Biochemist: A leucine sits near the start of a helix on our target, the DNA mismatch repair protein MutT from Paracoccus jeotgali. What surrounds it in these sequences?

Target: MDVHIAAAVVMRPDGATLLLRHQGDHAFDQPGCLLKDGEAPLVALCRALAEMLGLTPPEPGPRFLGRVETRAPDSDEARLFAELYRVDIDDHFSADACIAEARWFRSGELQEFVLAPLTRDHVVPAIWG

Starting binder, an 80-residue minibinder: MLSEEDRKFAEELKKFHPGDYEFLKDNLDKFMEEHKEEGLSKEELAEEFGKIQKKAMEPYLSSEQIKLFLGAIKLILKEQ

Computed backbone of the complex, before any changes:
């Protein structure tokens, strides 16, 4: 089954990116969520940031990076379509209780971690590649 | 009607948030079709659609971001 999400590429001034690992998961992934029926991608993105991380994106706000297709994290047969937005913040966030770990990664710090396909195949190459 | 300011906001959304612009095109068309027998003009339906979208956006988007969407609805209507 196909999955449609809005996802954030959250960057700190030093170039680190914020990744999340949900309770019960082994992989780190982008902050983001499923689009609700009738919900604009930018609204879904900002809702996810508010609910998961307590973030209101500062000016100039999220910037659209593109739409990507990749494998869904739970199935080799399912496709994931992501609307990607860049979000620049200082480094303050308040992770919701459903998040097992929210962590800043710098380039070169990912070798020992499992990454979801979106992060591994599209985001990491785009921001550091 | 489509003001100069509304047009500038709409063009900004179209250029820098194309997925959101396409969302508006598709969902305004859907809204108009679903409500076509209510006796409202296209302008009245677009205004109602805009109110619905604004209410959904207010908890999460800034007033500046909301202006982009509202301007875009007017431009999309004019281009139909």
């Amino acid at each position: 089954m196909d999955v449609h999400i809005a996802a954030a590429v959250v960057m700190r001034p030093d170039g680190a990116t914020l990744l999340l690992r949900h309770q019960g998961d082994h992989a780190f992934d982008q902050p983001g969520c499923l689009l609700k029926d009738g919900e604009a991608p930018l609204v879904a993105l900002c809702r996810a940031l508010a609910e998961m991380l307590g973030l209101t994106p500062p000016e100039p706000g999220p910037r659209f990076l593109g739409r990507v297709e990749t494998r869904a994290p739970d199935s080799d047969e399912a496709r994931l379509f992501a609307e990607l937005y860049r979000v620049d913040i200082d480094d303050h966030f308040s992770a919701d209780a459903c998040i097992a770990e929210a962590r800043w990664f710098r380039s070169g710090e990912l070798q020992e971690f499992v990454l979801a396909p979106l992060t591994r195949d599209h985001v990491v190459p785009a921001i550091w590649g | 009607m489509l003001s100069e300011e509304d047009r500038k906001f709409a063009e900004e959304l179209k250029k820098f948030h194309p997925g959101d612009y396409e969302f508006l095109k598709d969902n305004l068309d859907k809204f108009m079709e679903e409500h076509k027998e209510e006796g409202l003009s296209k302008e009245e339906l677009a205004e109602e659609f805009g109110k619905i979208q604004k209410k959904a956006m207010e908890p999460y988007l800034s007033s500046e971001q909301i202006k982009l969407f509202l301007g875009a609805i007017k431009l999309i209507l004019k281009e139909q």

Structural biologist: That is target L42. Its helix also carries P41, V43, C46, R47 and A50, with the G38 loop just before it and F64, E83 and Y85 on nearby strands. All structures and binding effects here are computed, not measured, and may be mistaken.

Biochemist: What does F16->Y do in the binder's first helix?

Structural biologist: The mutant ranks higher and becomes the incumbent. Tyrosine adds a hydroxyl, but either ring only grazes target F64, so the contacts don't explain the gain.

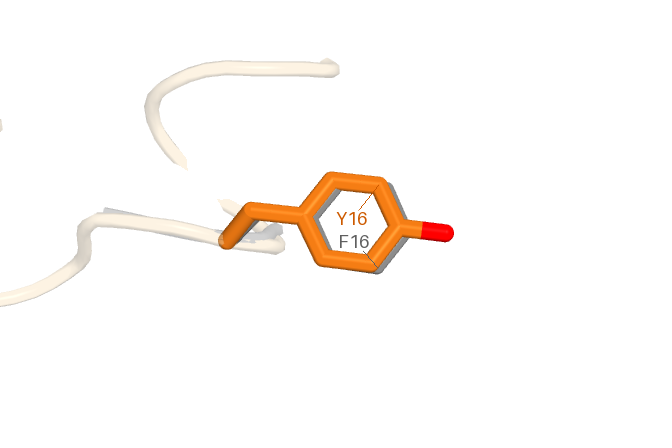
F16->Y, with the old side chain gray and the new one orange; target residues, blue in these close-ups, are too distant to be drawn here. Throughout, dashed lines are the polar contacts of just the one model drawn; the text follows the consensus of the predictions, so the two can differ.

Biochemist: And Q65->L, in the fourth helix?

Structural biologist: It ranks about level, so Q65 stays. Glutamine brushes target L42 and P62, while leucine packs against L42. That is a reasonable hydrophobic pairing, but it brings no evident benefit.

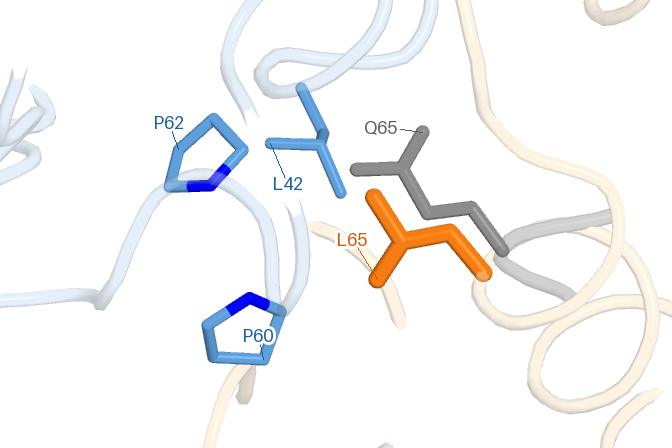
Q65->L beside target L42, P60 and P62.

Biochemist: How about S62->R, in the loop before that helix?

Structural biologist: Predicted binding is essentially unchanged, and we keep serine. It hardly reaches target E59, whereas arginine lies against E59, forms a salt bridge with it and hydrogen bonds to the backbone of target P57. Perhaps these bonds only repay the cost of displacing water and restraining a long side chain.

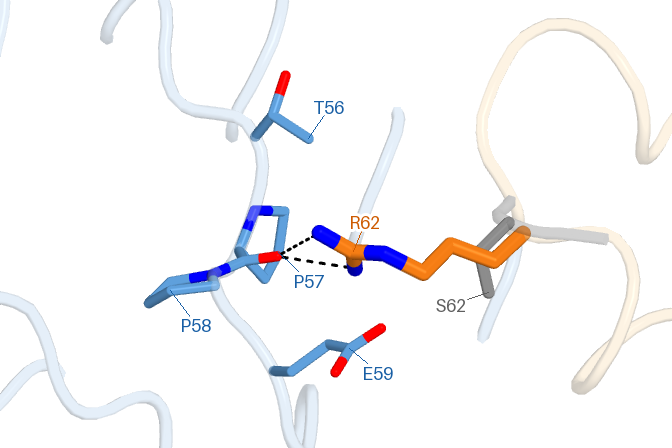
S62->R with target T56, P57, P58 and E59.

Biochemist: What happens with D20->E in the second helix?

Structural biologist: This mutant is predicted to bind far more weakly and is dropped. Both acids pack on target P41 and L42 and hydrogen bond to the L42 backbone and Y85. However, binder F23 loses target P41 and binder M57 loses target V43, although binder Y60 gains V43 and binder S62 bonds to target E59. I infer that fitting the extra methylene shifts the surrounding interface.

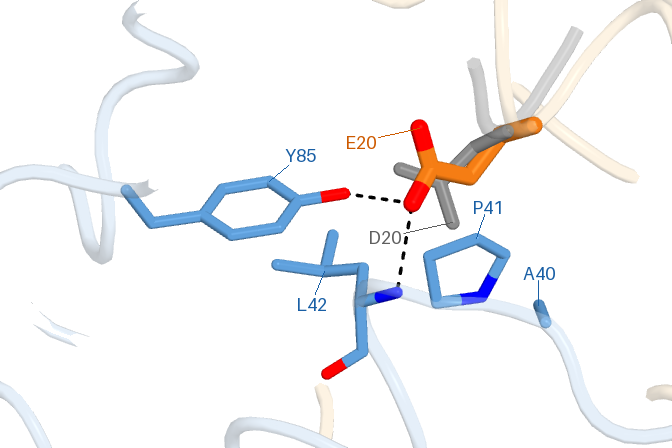
D20->E among target A40, P41, L42 and Y85.

Biochemist: Further along that helix, F23->V?

Structural biologist: The ranking hardly moves, and F23 remains. Its ring covers target G38 through P41. The smaller valine keeps only A40 and P41, while binder N27 gains a hydrogen bond to the G38 backbone, which may compensate.

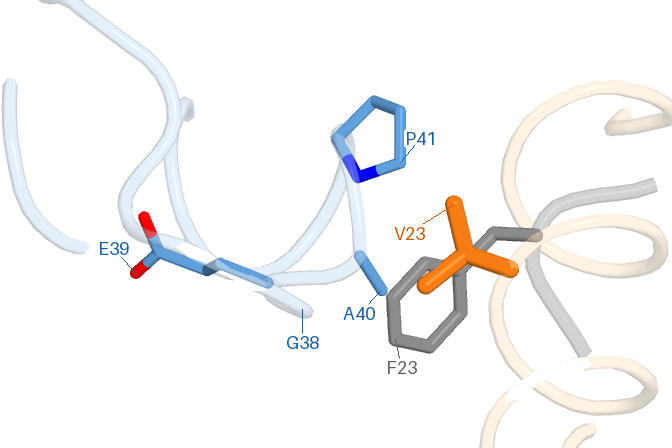
F23->V against target G38, E39, A40 and P41.

Biochemist: What about Y16->E/A56->K?

Structural biologist: The pair is predicted to bind more tightly, making it the new incumbent. Glutamate, like tyrosine, only skims target F64. In the binder's third helix, alanine had slight contact with target V43, whereas lysine reaches the G38 backbone and donates a hydrogen bond. An amine suits that loop, which also carries acidic residues, but neither mutation can be credited separately.

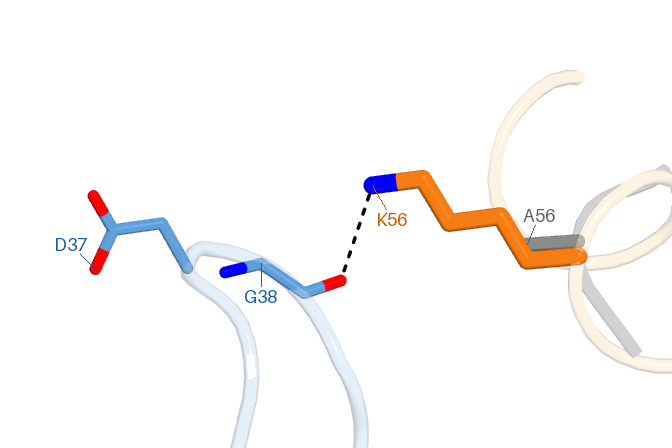
A56->K near target D37 and G38.

Biochemist: Take H17->M/P18->V, where a loop enters the second helix.

Structural biologist: By the model, it is much less likely to bind, and we discard it. Histidine packs on target Y85 and proline on target F64. Methionine merely brushes F64, and valine grazes target F64, R67 and E83. Binder G19 gains a backbone hydrogen bond to E83, and binder E22 a salt bridge with R67. These apparently cannot replace the packing against aromatic rings, though the blame could lie with either mutation.

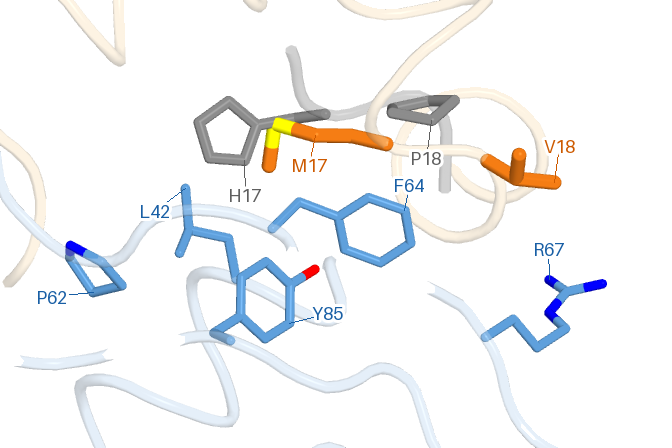
H17->M/P18->V with target L42, P62, F64, R67 and Y85.

Biochemist: How does L61->Q fare, in the loop after the third helix?

Structural biologist: It ranks far lower, so leucine stays. Leucine rests on target L42, V43 and C46. Glutamine keeps V43 and C46 but loses L42, even as binder F69 picks up V43. A polar amide probably pays heavily for leaving water to sit on this nonpolar patch.

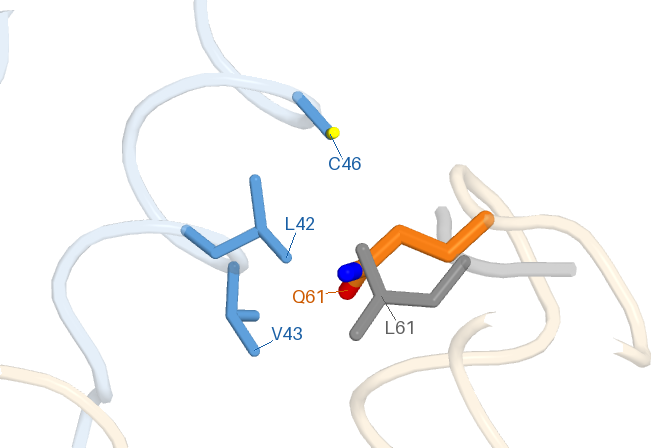
L61->Q facing target L42, V43 and C46.

Biochemist: And L61->F/F69->Y?

Structural biologist: Weaker binding is predicted, and the incumbent holds. Phenylalanine at 61 keeps leucine's partners. In the fourth helix, F69 packs on target A40 and L42, but tyrosine scarcely meets L42. Binder H17 trades target Y85 for L42, and binder D20 trades target P41 for A40 and loses its Y85 hydrogen bond. Added bulk may displace the binder, but I can't say which mutation is responsible.

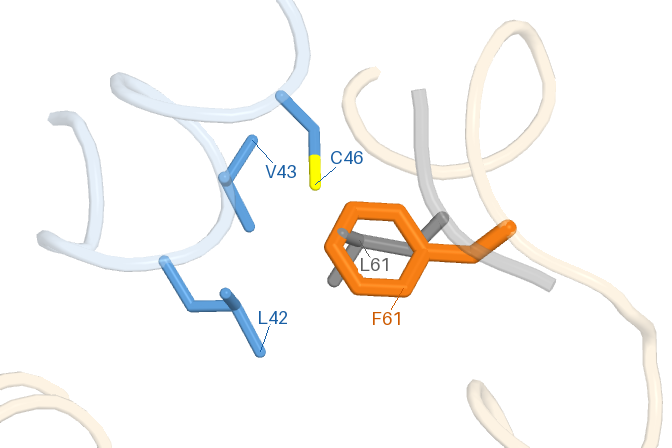
L61->F beside target L42, V43 and C46.

Biochemist: What do you get for P18->F/L61->H?

Structural biologist: The mutant ranks far lower and is set aside. No reliable bound arrangement emerges, so I can't describe new contacts. It replaces both the proline against target F64 and the leucine on the target helix. A bulky ring at 18 or a polar one at 61 could be disruptive.

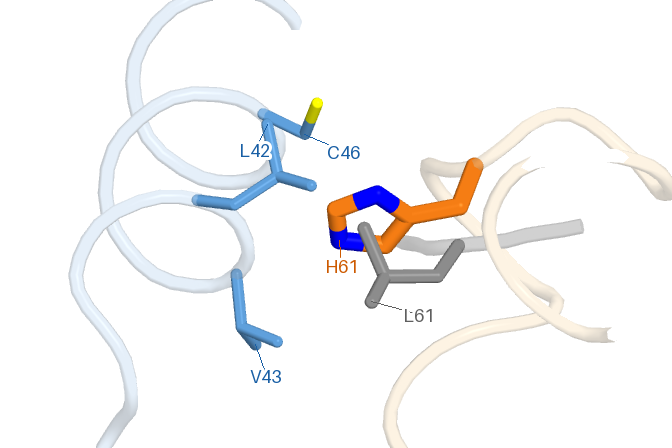
L61->H with target L42, V43 and C46.

Biochemist: And P18->M on its own?

Structural biologist: It is less likely to bind, by the model, so proline is retained. Methionine makes only glancing contact with target F64, and neighboring binder H17 comes off target Y85. Proline's compact ring suits an aromatic face, and its rigidity may also hold the histidine in place.

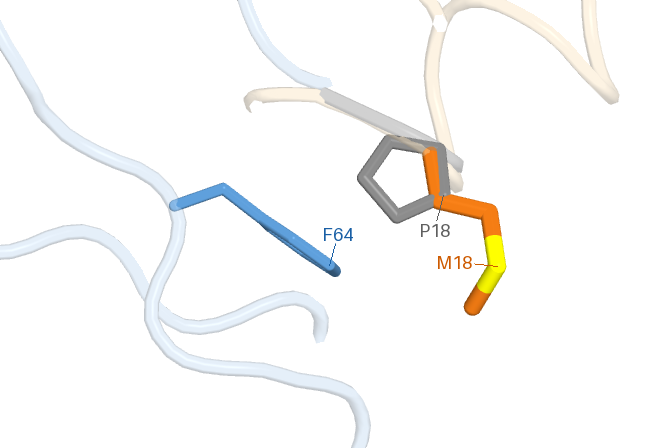
P18->M next to target F64.

Biochemist: What does Y60->Q do, in the loop beside binder L61?

Structural biologist: It ranks lower and isn't kept. In the incumbent, tyrosine lies across target C46, R47 and A50. Glutamine keeps C46 and R47 but exchanges A50 for V43, while binder H17 gains target L42. A broad ring probably covers this helix face better than a narrow amide.

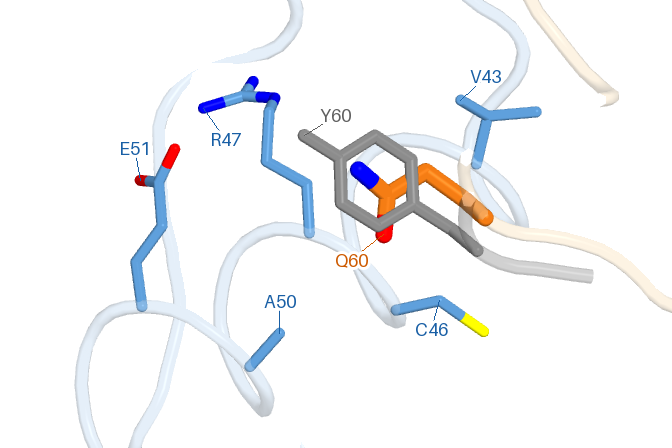
Y60->Q along target V43, C46, R47, A50 and E51.

Biochemist: What about F23->M/S62->K?

Structural biologist: Predicted binding is much weaker, so neither is adopted. Of phenylalanine's partners, methionine retains only target G38, while lysine forms a salt bridge with target E59. Binder N27 gains a hydrogen bond to the G38 backbone as binder K56 loses its own. Valine at 23 kept target P41 and was tolerated, so leaving P41 may matter, but the lysine could also contribute.

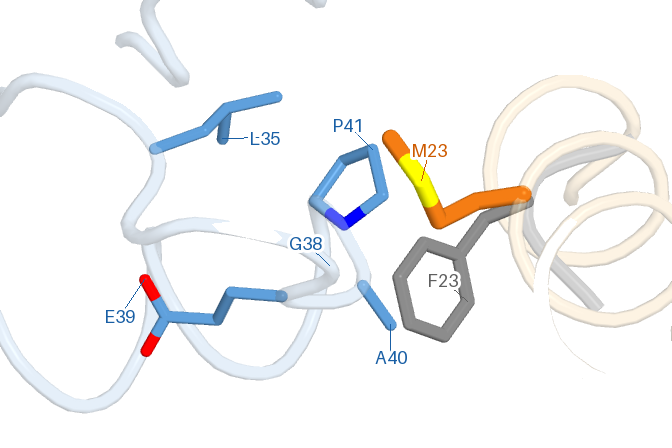
F23->M with target L35, G38, E39, A40 and P41.

Biochemist: And F23->H?

Structural biologist: It is about as likely to bind as the incumbent, by the model, and phenylalanine stays. Histidine gives up packing on target G38 through A40, keeps P41 and hydrogen bonds to target E83. Binder N27 and Q53 bond to the G38 backbone in place of binder K56, with N27 also packing there. Those exchanges seem to balance, and again a tolerated residue still touches P41.

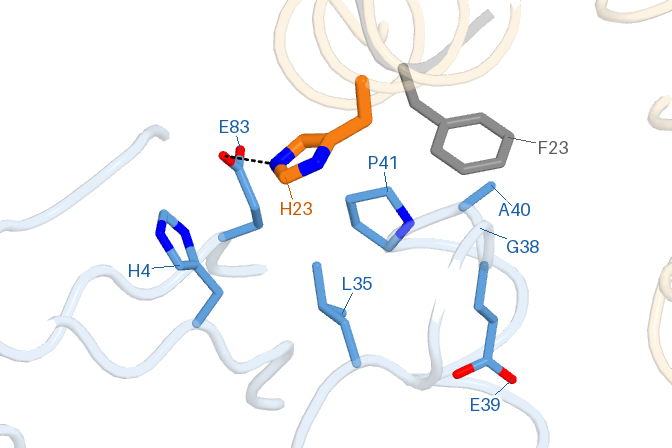
F23->H with target G38 through P41 and nearby H4, L35 and E83.

Biochemist: How does Y60->N compare?

Structural biologist: This mutant is predicted to bind more weakly, leaving tyrosine in place. Asparagine holds target C46 and R47 but misses A50, as glutamine did. That supports the idea that the ring's breadth and reach matter.

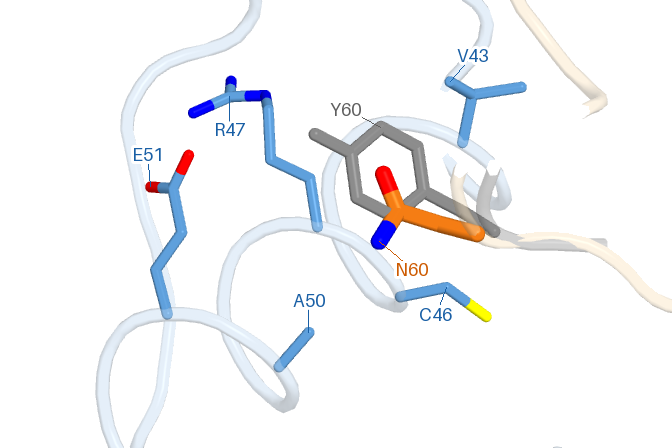
Y60->N along target V43, C46, R47, A50 and E51.

Biochemist: What about G19->S, early in the second helix?

Structural biologist: It ranks higher and takes over as the incumbent. Glycine makes only faint contact with target P41 and E83. Serine packs against target F64 and hydrogen bonds to E83. A small hydroxyl side chain plausibly fills the gap and partners the carboxylate without crowding binder P18 or D20.

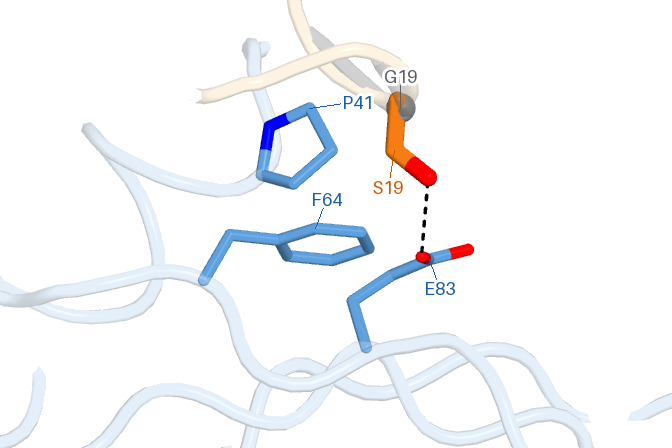
G19->S among target P41, F64 and E83.

Biochemist: Which design comes out best overall?

Structural biologist: That serine mutant, which combines F16->E/G19->S/A56->K, with position 16 having passed through tyrosine. It ranks far above the start, and its interface is predicted with confidence.

Its sequence: MLSEEDRKFAEELKKEHPSDYEFLKDNLDKFMEEHKEEGLSKEELAEEFGKIQKKKMEPYLSSEQIKLFLGAIKLILKEQ

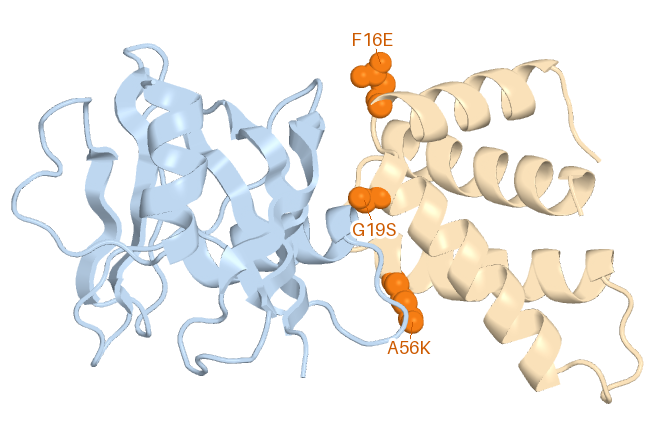
The final complex, with the target pale blue, the binder pale orange and side chains that differ from the start as orange spheres.

Biochemist: So what does this target want from a binder?

Structural biologist: The predictions favor nonpolar cover for its helix: binder L61 on target L42, V43 and C46, supported by binder M57 and F69, with a broad ring at binder 60 reaching target A50. They also favor a closely fitted run from binder 17 to 20. That means histidine against target Y85, proline against F64, serine bonding to E83, and a short aspartate bonding to Y85 and the L42 backbone.

Binder 23 is more forgiving, apparently while it still touches target P41. The target's G38 backbone accepts hydrogen bonds from binder Q53 and K56, though their separate worth is unknown. The predictions argue against lengthening the acid at binder 20, replacing the proline at 18, or putting amides at 60 or 61. Extra contacts alone, including a salt bridge to target E59, need not improve predicted binding.